Q: The target is a bacterial TIGR03619 family F420-dependent LLM class oxidoreductase.

Target sequence: MKFGVMFSNVAAFAEPEGARALATTAEEVGFESVWTVEHAVVPKGYESAYPYSPSGKMPGGEFIALPDPFVWLSYVAALTSTIKLGTGIAILPQRNPVITAKEVASLDRLSSGRVLLGVGAGWLAEEFAALGVPFERRGDRLDEYIKALRVLWNDESPTFSGEFVSFTDCVCLPQPTRRQRPHRHRRSYTSSCSTGRRARRRLLPGVGQTG

Starting minibinder: MKFKYSKEEIKEIIKAFKELLEKKGIEILFPQLDPDNLKFVGKDDKGKSLKKEDIKEIYDKFNLKF

Computed backbone of the complex, before any changes:
Amino acid sequence: MKFGVMFSNVAAFAEPEGARALATTAEEVGFESVWTVEHAVVPKGYESAYPYSPSGKMPGGEFIALPDPFVWLSYVAALTSTIKLGTGIAILPQRNPVITAKEVASLDRLSSGRVLLGVGAGWLAEEFAALGVPFERRGDRLDEYIKALRVLWNDESPTFSGEFVSFTDCVCLPQPTRRQRPHRHRRSYTSSCSTGRRARRRLLPGVGQTG
Amino acid sequence: MKFKYSKEEIKEIIKAFKELLEKKGIEILFPQLDPDNLKFVGKDDKGKSLKKEDIKEIYDKFNLKF
């Protein structure tokens, strides 16, 4: 049986000493993985309903410290050797997919192939607004961005022509670690393991769900 | 916000919870999102949680609060 730690980057574990203590001890006692959650901002008094609680409110409210997933995972990657480094989940449609491809590939390389990328569509419309990103059609963007990520990671000269993202004859280096090929052996780099759940599709549905 | 636990305290807490997760067949440890208190819950992929009676001994041993 394989064990994971969810919500690894929040509250007390947003602090350097907490992050170090959690990640290194989870590895030492035999957890397979640590998983981060994401919000760039949480606007005060948001009206959007959090879909994973009957109250419609996030656990811990607006005031919980939540370091960026890729930054937090990079910090603990340097402190650990074997534990998998997961996002459960990264809100891909609110991010630039080309920048995200670079961040994920860089972290995977620096961690010697330990990255597990879980993605979701997001639910907090006010966050999307603060980011200057449309909330509408985020499911369609999620599906397209996953395809764009695979092109950027795997092709020699990435070219993609989508509705929301396009690029021609690019170079995106580094590529993810070849020895592990995480998306080909167990999980795609774009597959999700949101909150430890398994969906029949490796990717989240095109609905506004988060970890 | 200040981290107030030693690495050794975190290790012993995490170890105790891992042993309980193994016994109960639960795969996921959730640190609680309360900024003032260090708490943990376990959930399976169907949302089944560790019960308060299951975790009470660990909470008492490490002076954790519900």

All structures and binding outcomes here are computed predictions, not laboratory measurements.

The first variant combines F3R and L29V. Binder F3 rests against target A12, F13, E17, G18 and A21, while L29 touches target F31 and forms backbone hydrogen bonds with G4 and M6. How does the pair alter recognition?

A: Predicted recognition worsens, so the starting design remains the incumbent. No reliable pose emerges, and neither substitution can be blamed alone.

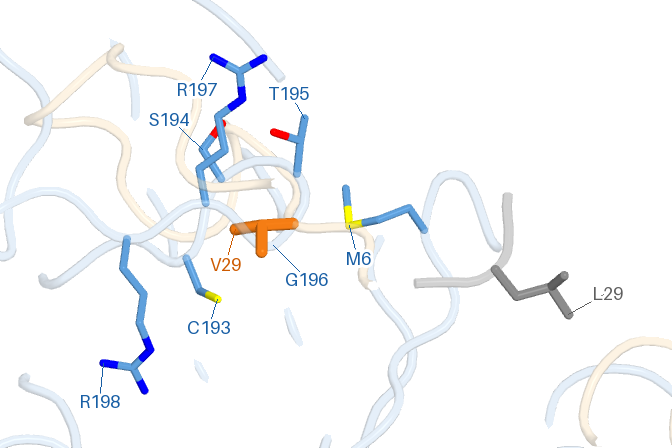
L29V overlaid on the earlier pose, with the old side chain gray, the new orange, and target residues, including M6 and C193, blue. Here and below, any dashes link polar atoms that lie close in one sampled model; the description keeps to bonds found in a majority of the models.

Q: Does F3I alone, replacing that same ring beside target F13 and A21, cost any binding?

A: Yes, predicted binding drops. The binder cannot be placed with confidence; perhaps isoleucine covers this patch less well than a broad ring.

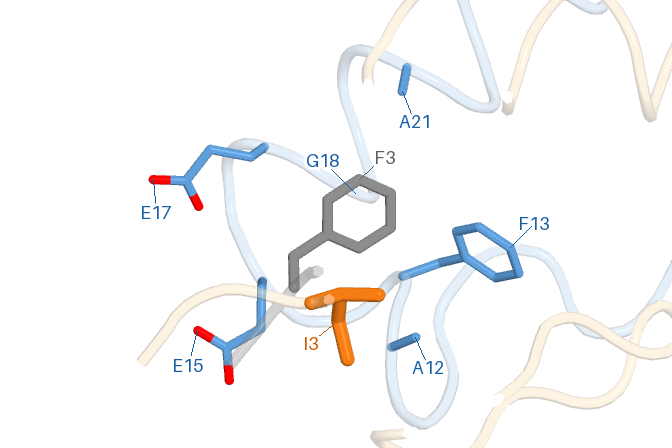
F3I overlaid on the earlier pose, near target A12, F13, E17, G18 and A21.

Q: Binder M1 touches target A11, and binder E27 touches target M1 and bonds to G4 backbone to backbone. What do M1F and E27P do to affinity?

A: They raise predicted affinity greatly, and both enter the incumbent. F1 grazes target E15, P27 keeps the glutamate's contacts, and binder P31 gains target F7. Proline may stiffen the loop leading into the binder's strand, though this pairing cannot assign credit.

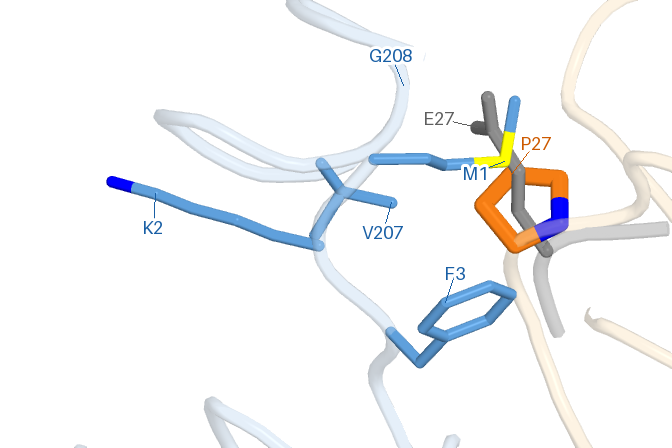
E27P beside target M1, K2, F3, V207 and G208.

Q: Binder L38, in the second strand, leans on target F13. How does L38F fare against the incumbent?

A: It is predicted to fare worse. F38 still meets F13 and binder F1 settles against target E15, but binder L33 loses target F7. The bulkier ring may disturb nearby packing.

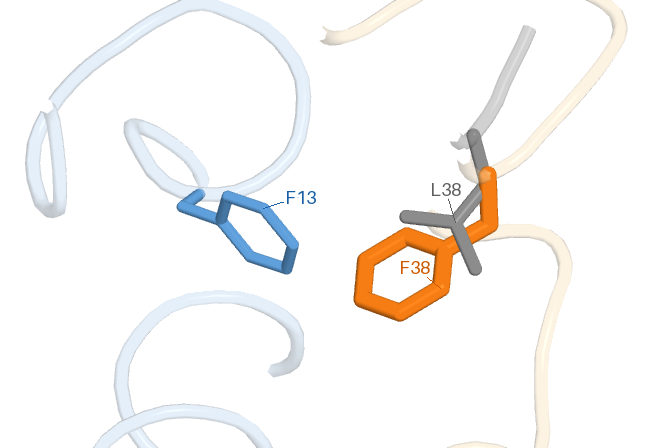
L38F beside target F13.

Q: In the binder's helix, K7 touches target A21 and forms a salt bridge with E28. Does K7Y retain, exceed or fall short of the incumbent's binding?

A: It retains predicted binding but is not adopted. Tyrosine contacts target A21 and T25 and hydrogen-bonds to T24 and E28, plausibly offsetting the lost bridge.

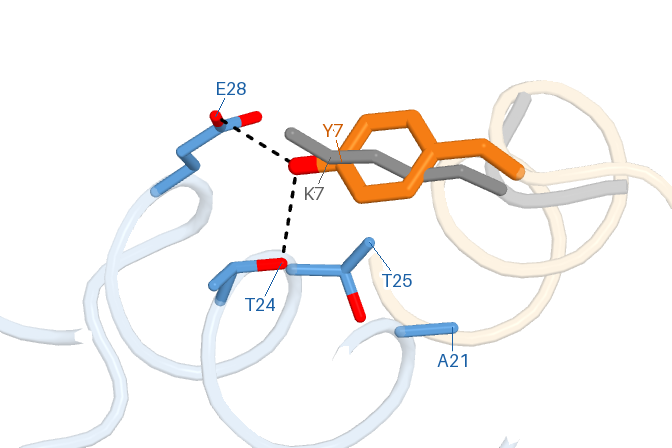
K7Y with target A21, T24, T25 and E28.

Q: Binder E22 lies against target F3, while P27 meets target M1 and G4. How do E22D and P27E alter recognition?

A: Modelled recognition is about unchanged, and the incumbent stays. The pose differs: D22 touches target M1 and hydrogen-bonds to its backbone, while E27 pairs backbones with target K2. This arrangement may compensate for losing proline.

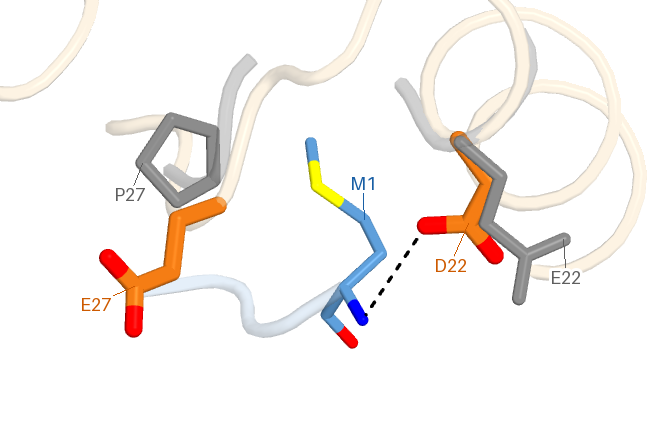
P27E and E22D near target M1, with the old binder overlaid on the new pose.

Q: Binder K11 touches target T25 and bridges to E28; D34 only brushes target A11. Do K11R and D34E cost anything?

A: No, predicted binding holds, though neither is kept. Arginine preserves lysine's charge and contacts, which probably explains the tolerance. E34 finds no stable partner, and binder P31 loses target F7.

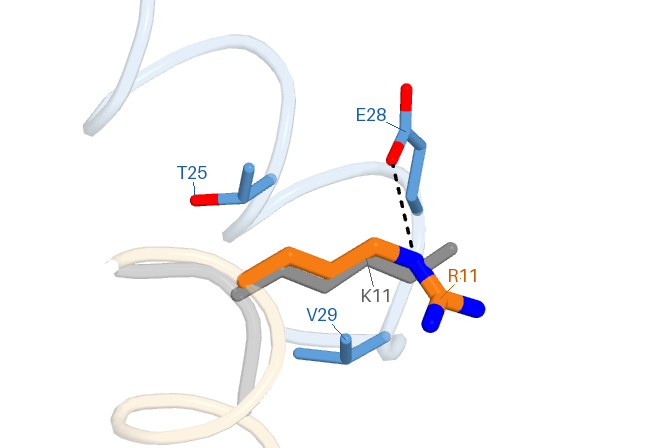
K11R with target T25, E28 and V29.

Q: K11H replaces that same bridging lysine, and L33D replaces a loop leucine touching target F7, V10, P59 and I64. What do they do to affinity together?

A: Nothing meaningful in the prediction, so the incumbent stands. H11 contacts target T25, E28 and V29 without a salt bridge, and D33 keeps only I64. Binder K18 gains target F3, while P31 loses target F7. Neither that bridge nor the leucine appears essential.

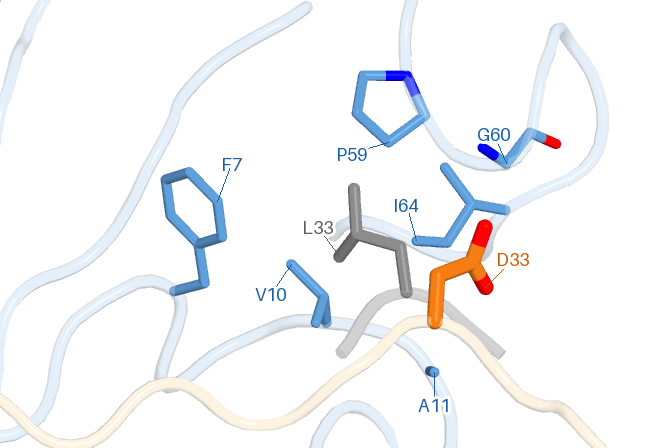
L33D with target F7, V10, P59 and I64.

Q: Binder K7 meets target A21 and E28, and P27 meets target M1 and G4. How does K7T with P27V fare?

A: Far worse, by prediction. V27 keeps proline's contacts, but T7 scarcely reaches A21. Binder F3 loses target F13 and A21, and K11 loses its bridge, although K18 gains target F3. Either substitution could be responsible.

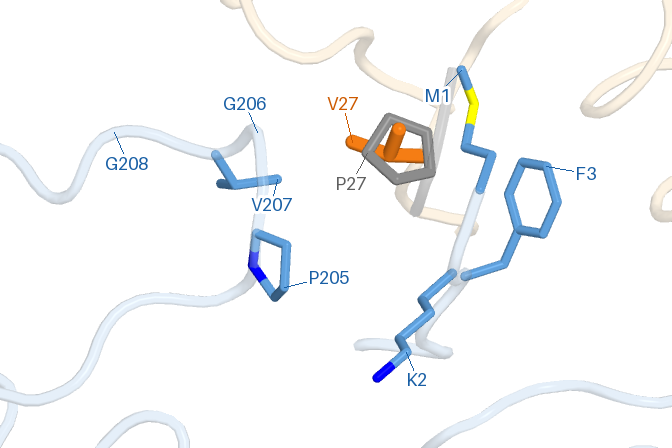
P27V with target M1, K2, F3 and P205 through G208.

Q: Does P27V alone, at that contact with target M1 and G4, retain, exceed or fall short of the incumbent's binding?

A: Its predicted binding falls far short, with no dependable pose. Valine is therefore damaging without K7T. Proline's constrained backbone may support the incumbent's arrangement; the glutamate tolerated earlier comes with E22D and a different pose.

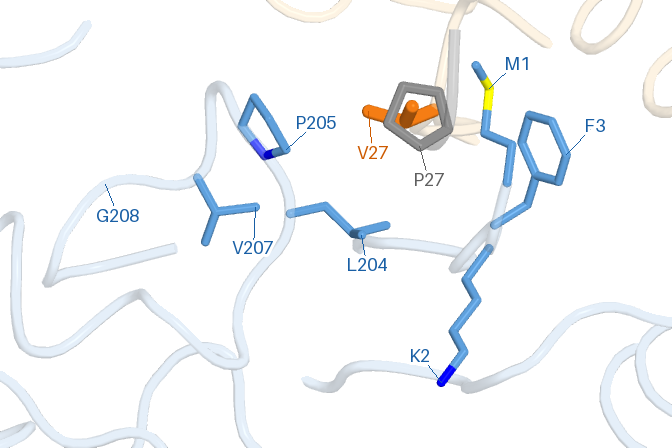
P27V with target M1, K2, F3, L204 and V207.

Q: Binder L29 pairs with the backbone of target G4 and M6 and touches V5 and F31. How does L29I alter recognition?

A: Predicted recognition worsens sharply. I29 keeps those contacts, and binder L33's loss of target F7 hardly explains so large a drop. Branching next to the backbone may fit poorly here, consistent with the earlier variant containing L29V.

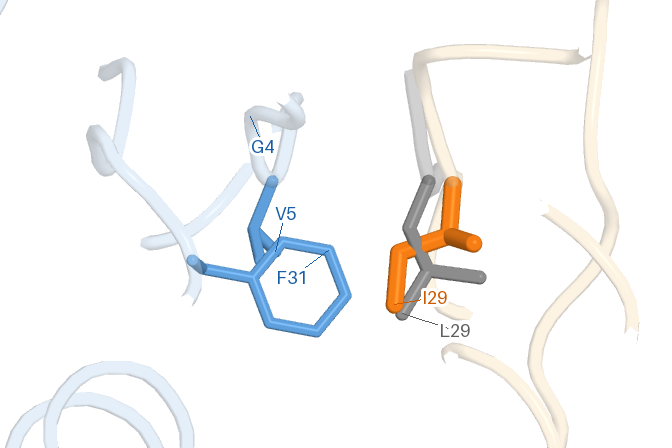
L29I with target G4, V5 and F31.

Q: Binder K15 lies against target V29 from the helix. Does K15L cost any binding?

A: Yes, some predicted binding is lost. Leucine still touches V29, so a more hydrophobic side chain apparently brings no advantage.

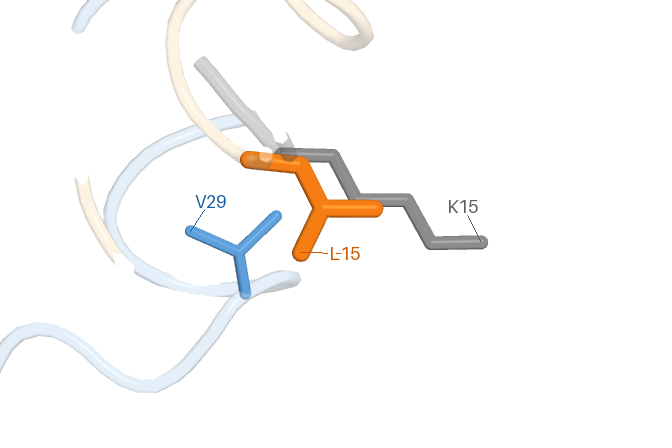
K15L beside target V29.

Q: What does K15Y, at the same contact with target V29, do to affinity?

A: It lowers expected affinity. Tyrosine also reaches V29, so contacts explain neither result. Lysine's charge or flexibility may matter.

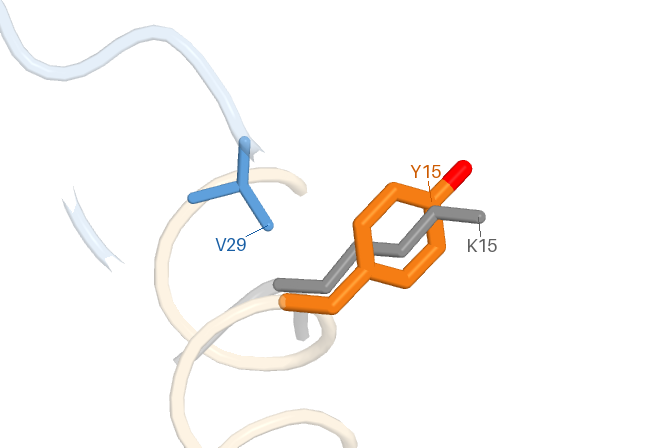
K15Y beside target V29.

Q: Binder I14 touches target F31, and I28 touches target M6 and V207. How does I14W with I28K fare?

A: It fares worse in the prediction. The pose changes, with W14 against target F3 and F31, and K28 against target K2. Added bulk in the helix or charge in the strand could be the cause.

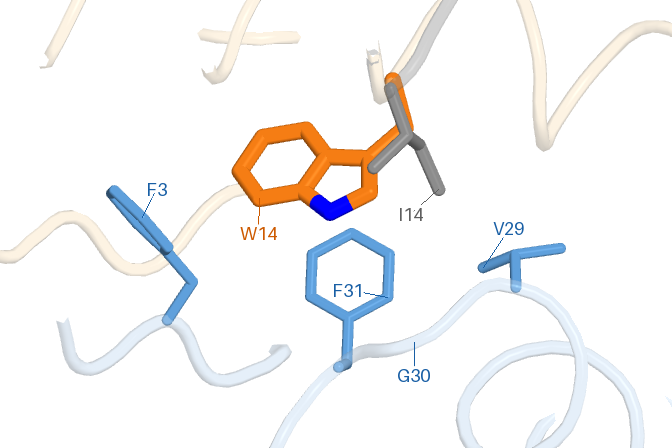
I14W near target F3, V29, G30 and F31, with the old binder overlaid on the new pose.

Q: Binder L21, in the helix, sits against target F3 and F31. Does L21M retain, exceed or fall short of the incumbent's binding?

A: Its predicted binding exceeds the incumbent's, and L21M is carried forward. Methionine touches the same rings; its flexible, unbranched chain may fit them more comfortably.

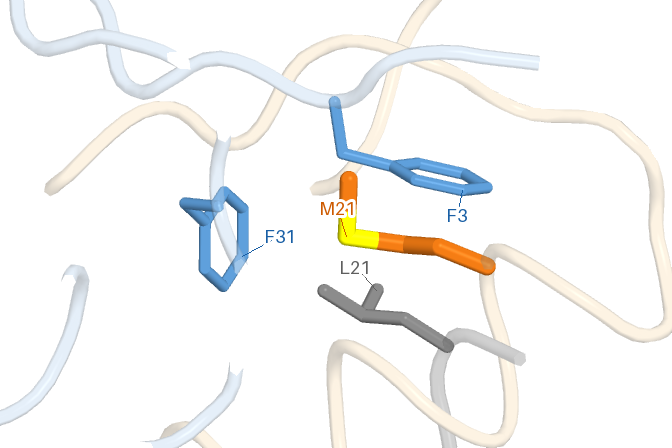
L21M with target F3 and F31.

Q: In this incumbent, binder L33 contacts target V10 and I64. How does L33G alter recognition?

A: Predicted recognition improves, making this the incumbent. G33 only skims target A11 and A12, but binder P35 gains target A12 and K18 gains target F3, while P31 loses target F7. Glycine may let the loop settle more favorably.

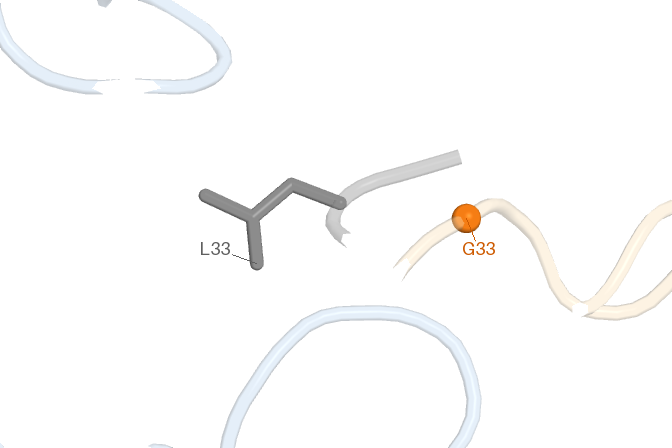
L33G with the old binder overlaid on the new pose and no target residue near enough to draw.

Q: Which design is best overall?

A: The one carrying M1F, L21M, E27P and L33G, which has a confidently modelled interface and is predicted to bind far better than the start.

Final sequence: FKFKYSKEEIKEIIKAFKELMEKKGIPILFPQGDPDNLKFVGKDDKGKSLKKEDIKEIYDKFNLKF

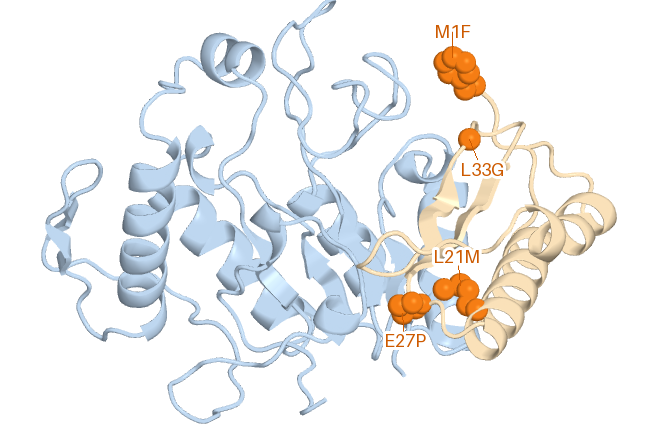
The final complex, with the target pale blue, the binder pale orange and the substituted side chains as orange spheres.

Q: What does this target want from a binder?

A: The predictions favor a strand paired with the backbone of target G4 and M6, entered through binder P27 and continuing with nonpolar I28, L29, F30 and P31. Alongside it, binder I14, K18 and a flexible M21 cover target F31, with the latter two also reaching target F3.

They also favor phenylalanine at binder position 3, lysine at 15, leucine at 38 against target F13, and glycine at 33. Binder K7 and K11 bridge to target E28, though tyrosine at 7 is tolerated, as are arginine and histidine at 11 in paired substitutions.

They argue against isoleucine at binder position 3 or 29, valine at 27, leucine or tyrosine at 15, phenylalanine at 38, and I14W combined with I28K. Several of these keep the original contacts, so touching the same target residues does not guarantee the same predicted binding.